Mutating a nanobody against a Coccomyxa rhodanese domain

The starting design was a nanobody of 123 residues that rested all three of its binding loops, CDR1, CDR2 and CDR3, on a rhodanese domain-containing protein from Coccomyxa. Nothing was assayed, and every structure and effect on binding was a model's prediction.

Target sequence: MPIGFIEGKELAALLRGPEKASTCVLDVRDADFAGGHIPGVLNIWSDEFAGDDSVDSIIKQHAFTQYKMIVVTCFMSQQRGPSCARRVDSRLEMLNDPGRPAVKVLYGGMRKFKQDYAGQPDLLEDC

Starting nanobody: QVQLQESGGGLVQAGGSLRLTCALSERASSSYTLGWFRQPPGKEREFVASLIKATDITHYTDSVKGRFTISRDNAENTLYLQMNSLKTEDTAVYYCAASRRSSIILEKYYDYWGQGTQVTVSS

Predicted structure:
């Protein structure tokens, strides 16, 4: 199944609205995490998503099944983000839970999001 | 670079309580995980508890569940480990640690470490 994308303005609306608590932002950047991130983000580096057992552990340890949506991002959302999102979505599907979270990738990654929301501390911190 | 300093260790009788404190030299990013590890005499250092700053989700090794509580004070840059119903097998050097990522259990993912504080539980 192809992974869907979410636009930055849609994510911003979720984080500023009633769905904030049910939206998980997963940032899979590593050394390139510096220079700003979404407040409250889970930063789990993409190398932790290499095996099914590791992904299952991440899902359990971070209670991914409690969210309505998991938004995965990296720097540009061209490789690491989509790859990790597919792995998470695949393992969530294996749980066969009809209420499982939607998994989306942030279009344009954190590069675009930082450009669009520069100076907005409810959406970007540690710039 | 964050620096960590533990305090509150000491000698206590079995069944007693101690509260360990870890002072961080500066505010850790909301993306960090904070944790406690311990090294029993003659054994490898092992995971005790962790707290994910982004979500306040906590995890505990099975042998301490229901007895130990990890918590933090945002205003004071302080991590705590409340240890109740202590057993002699809880005797160890306790280490405060911080990970730059939201990884929880594996020691290799923790980047910053304190010097440790001795906890000794006598029978």
């Amino acid at each position: 199944m192809p992974i869907g994308f979410i636009e930055g303005k849609e994510l911003a609306a979720l984080l500023r609205g009633p769905e904030k608590a049910s939206t998980c932002v997963l940032d899979v950047r590593d050394a390139d995490f510096a220079g700003g991130h979404i407040p409250g983000v889970l930063n789990i580096w993409s190398d932790e998503f290499a095996g099914d057992d590791s992904v299952d552990s991440i899902i359990k340890q971070h209670a991914f099944t409690q969210y309505k949506m998991i938004v995965v991002t990296c720097f540009m959302s061209q490789q690491r983000g989509p790859s990790c999102a597919r792995r998470v979505d695949s393992r969530l599907e294996m749980l066969n839970d009809p209420g499982r979270p939607a998994v989306k990738v942030l279009y344009g990654g954190m590069r675009k999001f930082k450009q669009d929301y520069a100076g907005q501390p409810d959406l970007l911190e540690d710039c | 670079q964050v620096q960590l300093q533990e305090s509150g260790g000491g000698l206590v009788q079995a069944g007693g309580s101690l509260r360990l404190t870890c002072a961080l030299s500066e505010r850790a990013s909301s993306s960090y995980t904070l944790g406690w590890f311990r090294q029993p005499p003659g054994k490898e250092r092992e995971f005790v508890a962790s707290l994910i700053k982004a979500t306040d989700i906590t995890h505990y090794t099975d042998s301490v569940k229901g007895r130990f509580t990890i918590s933090r004070d945002n205003a004071e840059n302080t991590l705590y480990l409340q240890m109740n119903s202590l057993k002699t097998e809880d005797t160890a050097v306790y280490y405060c640690a911080a990970s730059r990522r939201s990884s929880i259990i594996l020691e290799k993912y923790y980047d910053y470490w304190g010097q440790g504080t001795q906890v000794t539980v006598s029978s």

Numbering ran sequentially along each chain, not by an antibody scheme. In CDR3, Arg101 paired with the target's Asp47 and Glu48, Ser102 lay along a target strand at Leu42 and Asn43, and Ile104 leaned on a target helix at Gln61 and His62. CDR2 reached the same helix and the target's Gly40 loop, while CDR1 met target Phe33, His37, Glu125 and Asp126. Each step mutated the template, meaning the best nanobody so far, and was judged against it.

Step 1 changed Ala54 to Gly in CDR2 and Ser102 to Pro. Ala54 had rested on target Gly40, while Ser102 had touched target Leu42 and hydrogen-bonded to Asn43 and His62. The predicted effect was strongly negative, and no reliable pose emerged. Proline lacks both a backbone NH and a hydroxyl, so it may have broken the pairing with the strand.

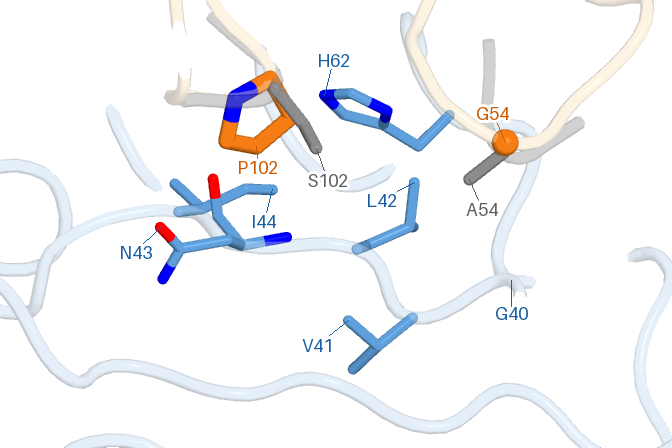
Ser102 to Pro and Ala54 to Gly, laid onto the template's pose near target Gly40, Leu42 and Asn43, with old side chains gray, new ones orange and target residues blue. These views use one predicted model apiece and draw its polar contacts as dashes; the description keeps to bonds found in a majority of the models.

Step 2 combined Ile57 to Asp in CDR2 with Ser102 to Arg. Both old residues had contacted target His62, and the serine had also held the strand. The predicted effect was negative by a wide margin. With the placement uncertain, new contacts could not be read, but arginine may have crowded the strand, and aspartate put a charge where a nonpolar group had been.

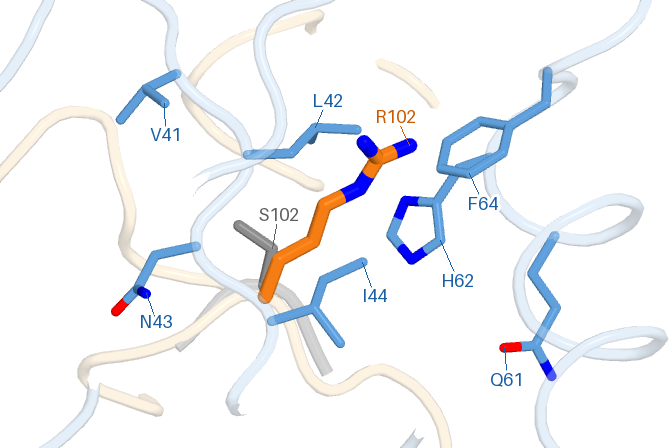
Ser102 to Arg, overlaid on the template's pose beside target Leu42, Asn43 and His62.

In step 3, the mutations were Arg100 to Ile and Arg101 to Thr, both in CDR3. Arg100 had grazed target Asn43 and Trp45, whereas Arg101 had lain against that tryptophan and formed salt bridges with target Asp47 and Glu48. A large negative effect was predicted, with no dependable complex. Threonine, short and neutral, probably could not serve this acidic patch.

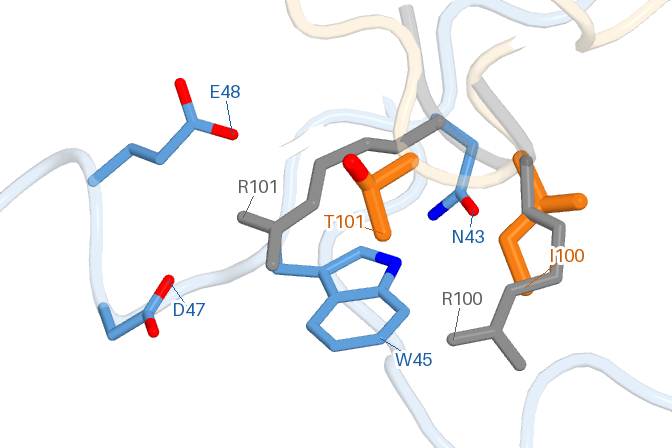
Arg100 to Ile and Arg101 to Thr, overlaid on the template's pose near target Trp45, Asp47 and Glu48.

Step 4 changed Ala54 to Ser and, in CDR3, Ile105 to Gln. Ala54 had sat against target Gly40, and Ile105 had only brushed target Gln61. The predicted effect was positive, and this variant became the template. Ser54 kept the Gly40 contact and added a hydrogen bond to the backbone of target Val41, while Gln105 remained marginal. Elsewhere, Ile52 moved from target His62 to Leu42, Arg100 settled on target Trp45, and Ser102 packed against target Asn43. Arg27 lost its salt bridge to target Asp126, and Ser29 its hydrogen bond to target His37. A hydroxyl suited to exposed loop backbone was a plausible source of the gain, though neither mutation was tested alone.

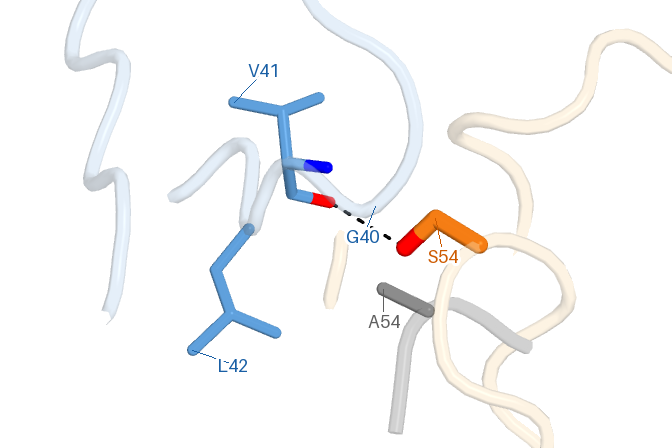
Ala54 to Ser beside target Gly40, Val41 and Leu42.

Step 5 brought Ile57 to Val and Arg101 to Lys. In the new template, Ile57 had hardly reached target Tyr67, while Arg101 had engaged target Trp45, Asp47 and Glu48. The predicted effect was sharply negative, leaving the pose unresolved. Lysine preserved the charge, which suggested that arginine's flat, branched end mattered too, although the valine could have contributed.

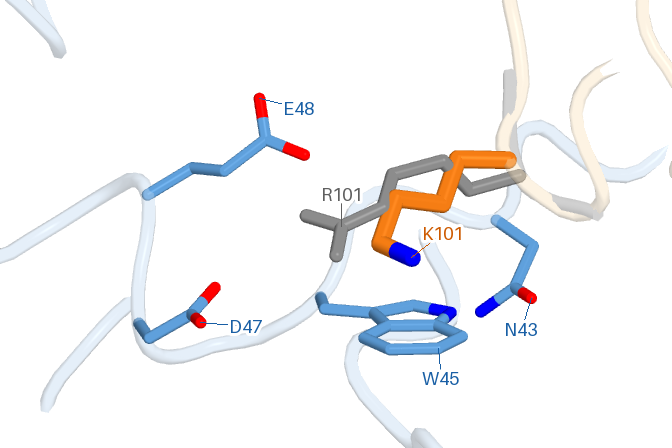
Arg101 to Lys, overlaid on the template's pose near target Trp45, Asp47 and Glu48.

Step 6 altered CDR1, with Ser29 to Thr and Ser30 to Ile. Ser29 had skimmed target His37 and Asp126, and Ser30 had hydrogen-bonded to target His37 and Glu125. The pair had a strongly negative predicted effect and could not be placed with confidence. Isoleucine's inability to make those side-chain bonds was one possible cause.

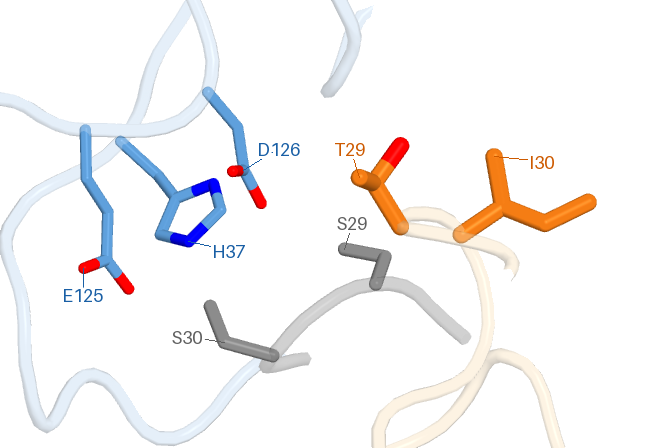
Ser29 to Thr and Ser30 to Ile, overlaid on the template's pose near target His37, Glu125 and Asp126.

Step 7 paired Ser29 to Ile with Ile57 to Arg. The old contacts were faint, Ser29 with target His37 and Asp126, and Ile57 with target Tyr67. The predicted effect was heavily negative, without a trustworthy pose. Such light contacts did not explain so large a loss.

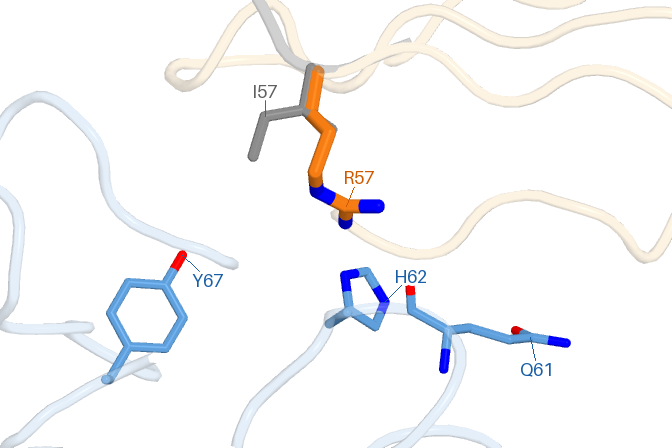
Ile57 to Arg, overlaid on the template's pose near target Gln61, His62 and Tyr67.

Step 8 changed Asp56 to Gly in CDR2 and Ser102 to Thr. Asp56 had made no lasting contact, while Ser102 had packed against target Leu42 and Asn43 and bonded to the latter's backbone. The effect was predicted to be strongly negative, and the pose was uncertain. Threonine retained a hydroxyl, so its extra methyl may have fitted poorly against the strand, or glycine may have loosened CDR2.

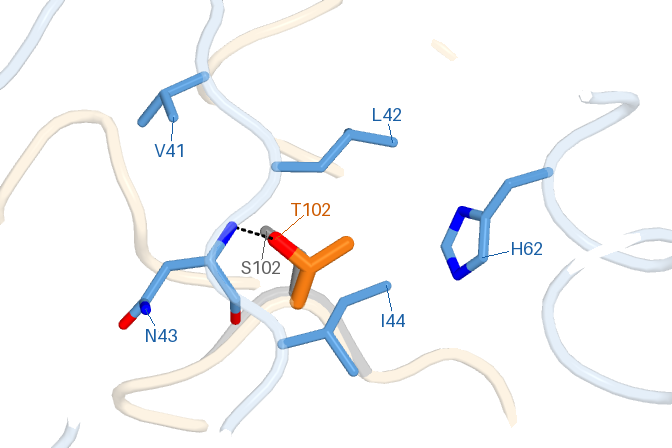
Ser102 to Thr beside target Leu42, Asn43 and His62.

In step 9, Thr55 to Ile in CDR2 came with Tyr109 to Ala in CDR3. Thr55 had lightly touched target Gly40 and Leu42, and Tyr109 had lain against target Glu48. The prediction was a large negative effect, with no settled placement. Removing the ring perhaps withdrew support from the glutamate that Arg101 also held.

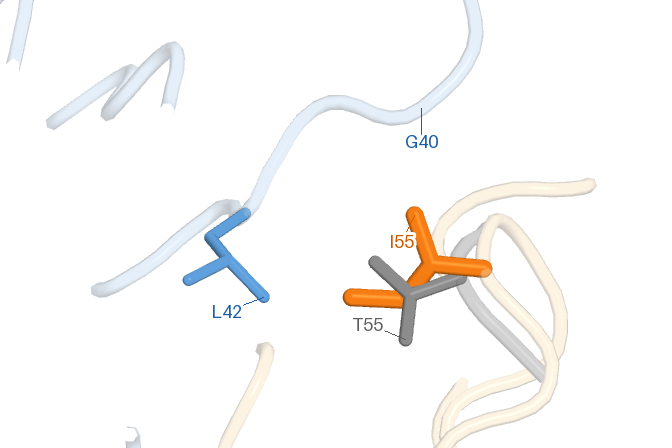
Thr55 to Ile, overlaid on the template's pose near target Gly40 and Leu42.

Step 10 introduced Ser30 to Asp and Arg101 to Val. Ser30 had bonded to target His37 and Glu125, and Arg101 had spanned target Trp45, Asp47 and Glu48. The predicted effect was steeply negative, and no convincing complex formed. Aspartate may have repelled Glu125, while valine, like threonine and lysine before it, lacked arginine's combination of charge and flat shape.

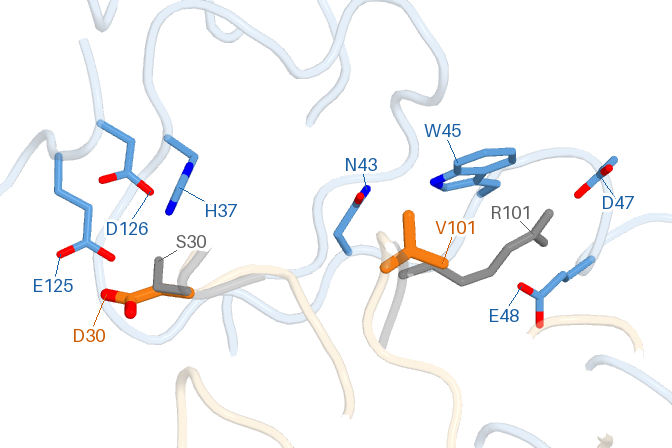
Ser30 to Asp and Arg101 to Val, overlaid on the template's pose near target His37, Trp45, Asp47, Glu48 and Glu125.

Step 11 changed Ser31 to Tyr in CDR1 and Ser102 to Tyr. The first serine had touched target Phe33, and the second target Leu42 and Asn43. Together they gave a strongly negative predicted effect and an unreliable pose. A bulky ring was probably hard to accommodate where the two backbones met.

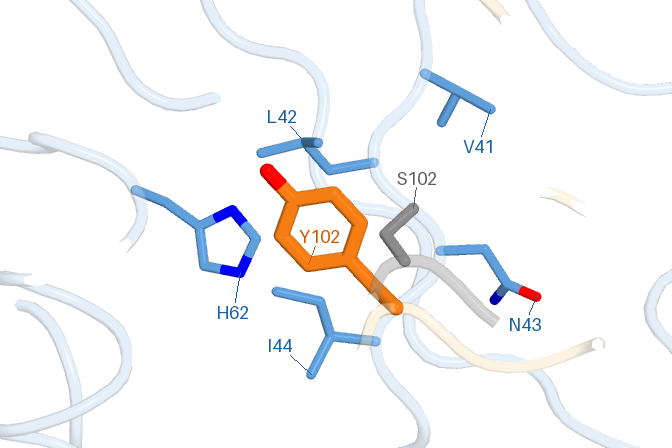
Ser102 to Tyr, overlaid on the template's pose near target Leu42, Asn43 and His62.

Step 12 combined His59 to Tyr in CDR2 with Tyr109 to Ala. His59 had hydrogen-bonded to the backbone of target Gln61, and Tyr109 had flanked target Glu48. The predicted effect was far into the negative, with the placement in doubt. Sharing Ala109 with step 9 pointed toward the missing ring, without isolating it.

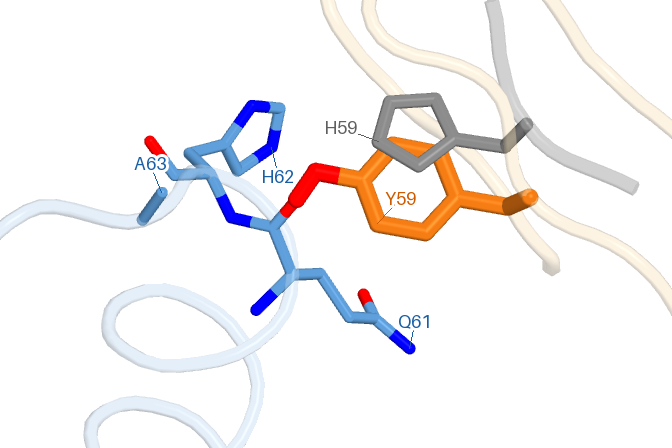
His59 to Tyr beside target Gln61, His62 and Ala63.

Step 13 changed Ser54 to Gly and Ile104 to Phe. Ser54 had touched target Gly40 and bonded to the Val41 backbone, while Ile104 had rested on target Gln61 and His62. The predicted effect was strongly positive, and both mutations joined Gln105 in the template. Phe104 lay on the same helix residues, and Gly54 only grazed Gly40. Nearby, Lys53 gained packing against target Phe33 and Asn43 and a hydrogen bond to the latter. Ser30 lost its bonds to target His37 and Glu125, and Ser31 left target Phe33.

The broad ring may have covered the helix better than isoleucine, and glycine may have let CDR2 bring Lys53 into place, but their shares could not be separated. The Ser54 hydroxyl was dispensable here, and the tolerance of Gly54 made proline the likelier problem in step 1.

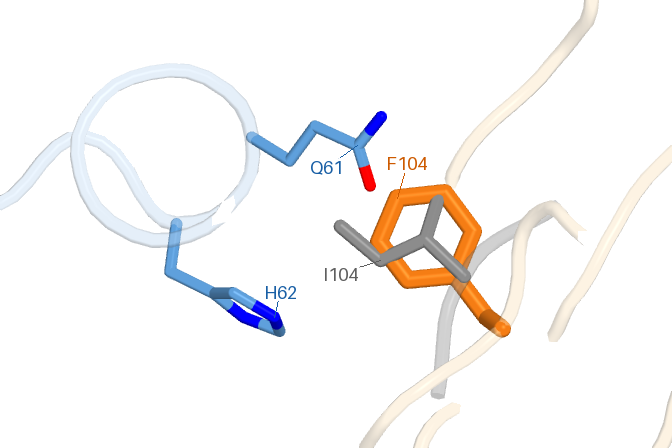
Ile104 to Phe beside target Gln61 and His62.

Step 14 brought Lys53 to Val and Ser102 to Asn. Both old residues had hydrogen-bonded to target Asn43, with Lys53 also against target Phe33 and Ser102 against target Leu42. A strongly negative effect was predicted, and the pose was unclear. Valine lacked lysine's reach and amino group, and asparagine may have misplaced its polar end, weakening the hold on Asn43 from both loops.

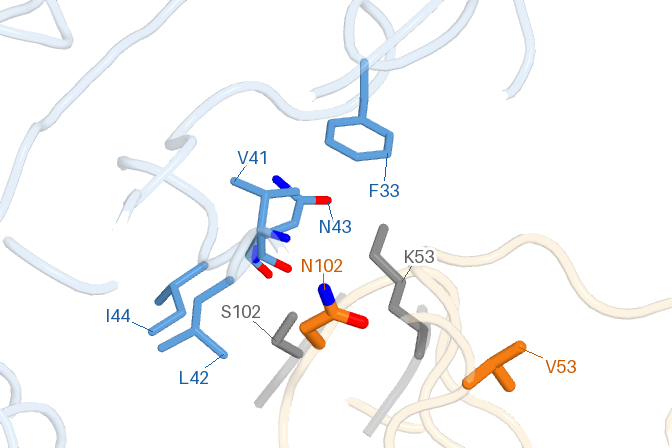
Lys53 to Val and Ser102 to Asn, overlaid on the template's pose near target Phe33, Leu42 and Asn43.

In step 15, the mutations were Arg100 to Gly and Ser102 to Thr. Arg100 had leaned on target Trp45, and Ser102 on target Leu42 and Asn43. The predicted effect was large and negative, with no secure placement. Threonine had now fared badly with different partners, suggesting a poor fit, though glycine also removed the side chain that met Trp45.

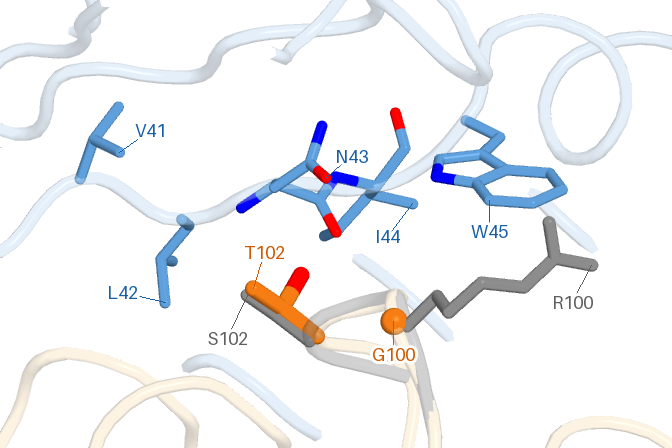
Arg100 to Gly and Ser102 to Thr, overlaid on the template's pose near target Leu42, Asn43 and Trp45.

Step 16 paired Lys53 to Ile with Ser102 to Asn, replacing the residues that had held target Phe33, Leu42 and Asn43. The predicted effect was again sharply negative, and the complex was poorly defined. Isoleucine, like valine, offered no side-chain hydrogen bond, but the asparagine shared with step 14 could have explained both results.

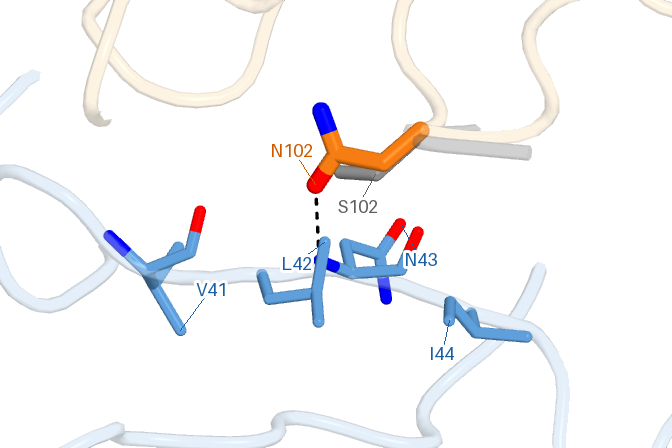
Ser102 to Asn beside target Leu42, Asn43 and Ile44.

Step 17 changed Thr55 to Ser and Ser102 to Gly. Thr55 had by then packed against target Gly40, and Ser102 had paired with target Asn43. This gave a strongly negative predicted effect and no firm pose. Crowding could hardly explain it, so the loss of Ser102's hydroxyl and packing, or a floppier loop, seemed likelier.

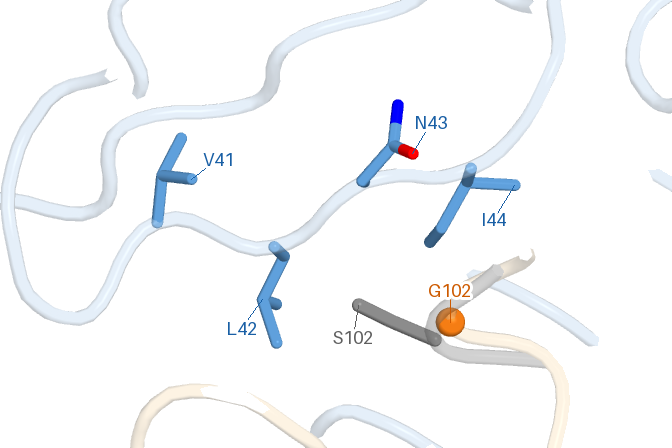
Ser102 to Gly, overlaid on the template's pose near target Leu42, Asn43 and Ile44.

Step 18 combined Ser102 to Ala with Tyr109 to Asp. The serine had bonded to the backbone of target Asn43, and the tyrosine had bordered target Glu48. The predicted effect was heavily negative, with no credible placement. Alanine presumably forfeited the hydroxyl's bond, and aspartate may have been repelled by the glutamate.

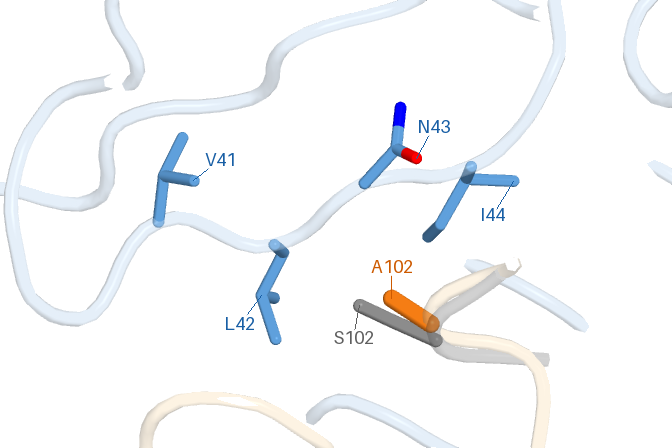
Ser102 to Ala, overlaid on the template's pose near target Leu42, Asn43 and Ile44.

The best design overall came from step 13. It differed from the start by Ala54 to Gly, Ile104 to Phe and Ile105 to Gln, with a strongly positive predicted effect and a confidently modelled interface.

Final nanobody: QVQLQESGGGLVQAGGSLRLTCALSERASSSYTLGWFRQPPGKEREFVASLIKGTDITHYTDSVKGRFTISRDNAENTLYLQMNSLKTEDTAVYYCAASRRSSFQLEKYYDYWGQGTQVTVSS

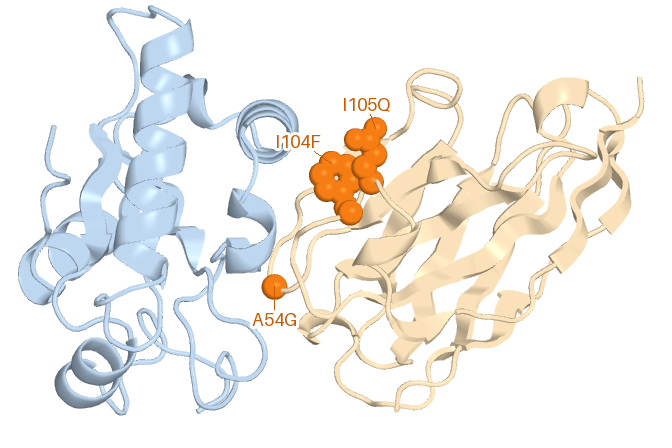
The final complex, with the target pale blue, the nanobody pale orange and side chains that differ from the start as orange spheres.

The predictions favored a binder anchored by CDR3. Arg100 and Arg101 covered target Trp45, with Arg101 also bridging to target Asp47 and Glu48, and that glutamate met the Ser103 hydroxyl and the Tyr109 ring. At the target strand, Ser102 appeared to need both its small size and its hydroxyl. At the target's Gln61 and His62, the favored design had aromatic Phe104, with polar Gln105 packing against and hydrogen-bonding to Gln61. CDR2 added long, polar Lys53 at target Phe33 and Asn43, a small residue at 54, and Thr55 at target Gly40. Several CDR1 contacts were lost along the way as the predictions improved.

The predictions disfavored every variant that replaced Arg101, even with lysine, replaced Ser102 with anything larger or smaller, or removed the side chains of Lys53, Arg100 or Tyr109. Acidic residues near target carboxylates also appeared only in poor variants. Because mutations always came in pairs, these preferences remained inferences, best supported at Ser102 and Arg101.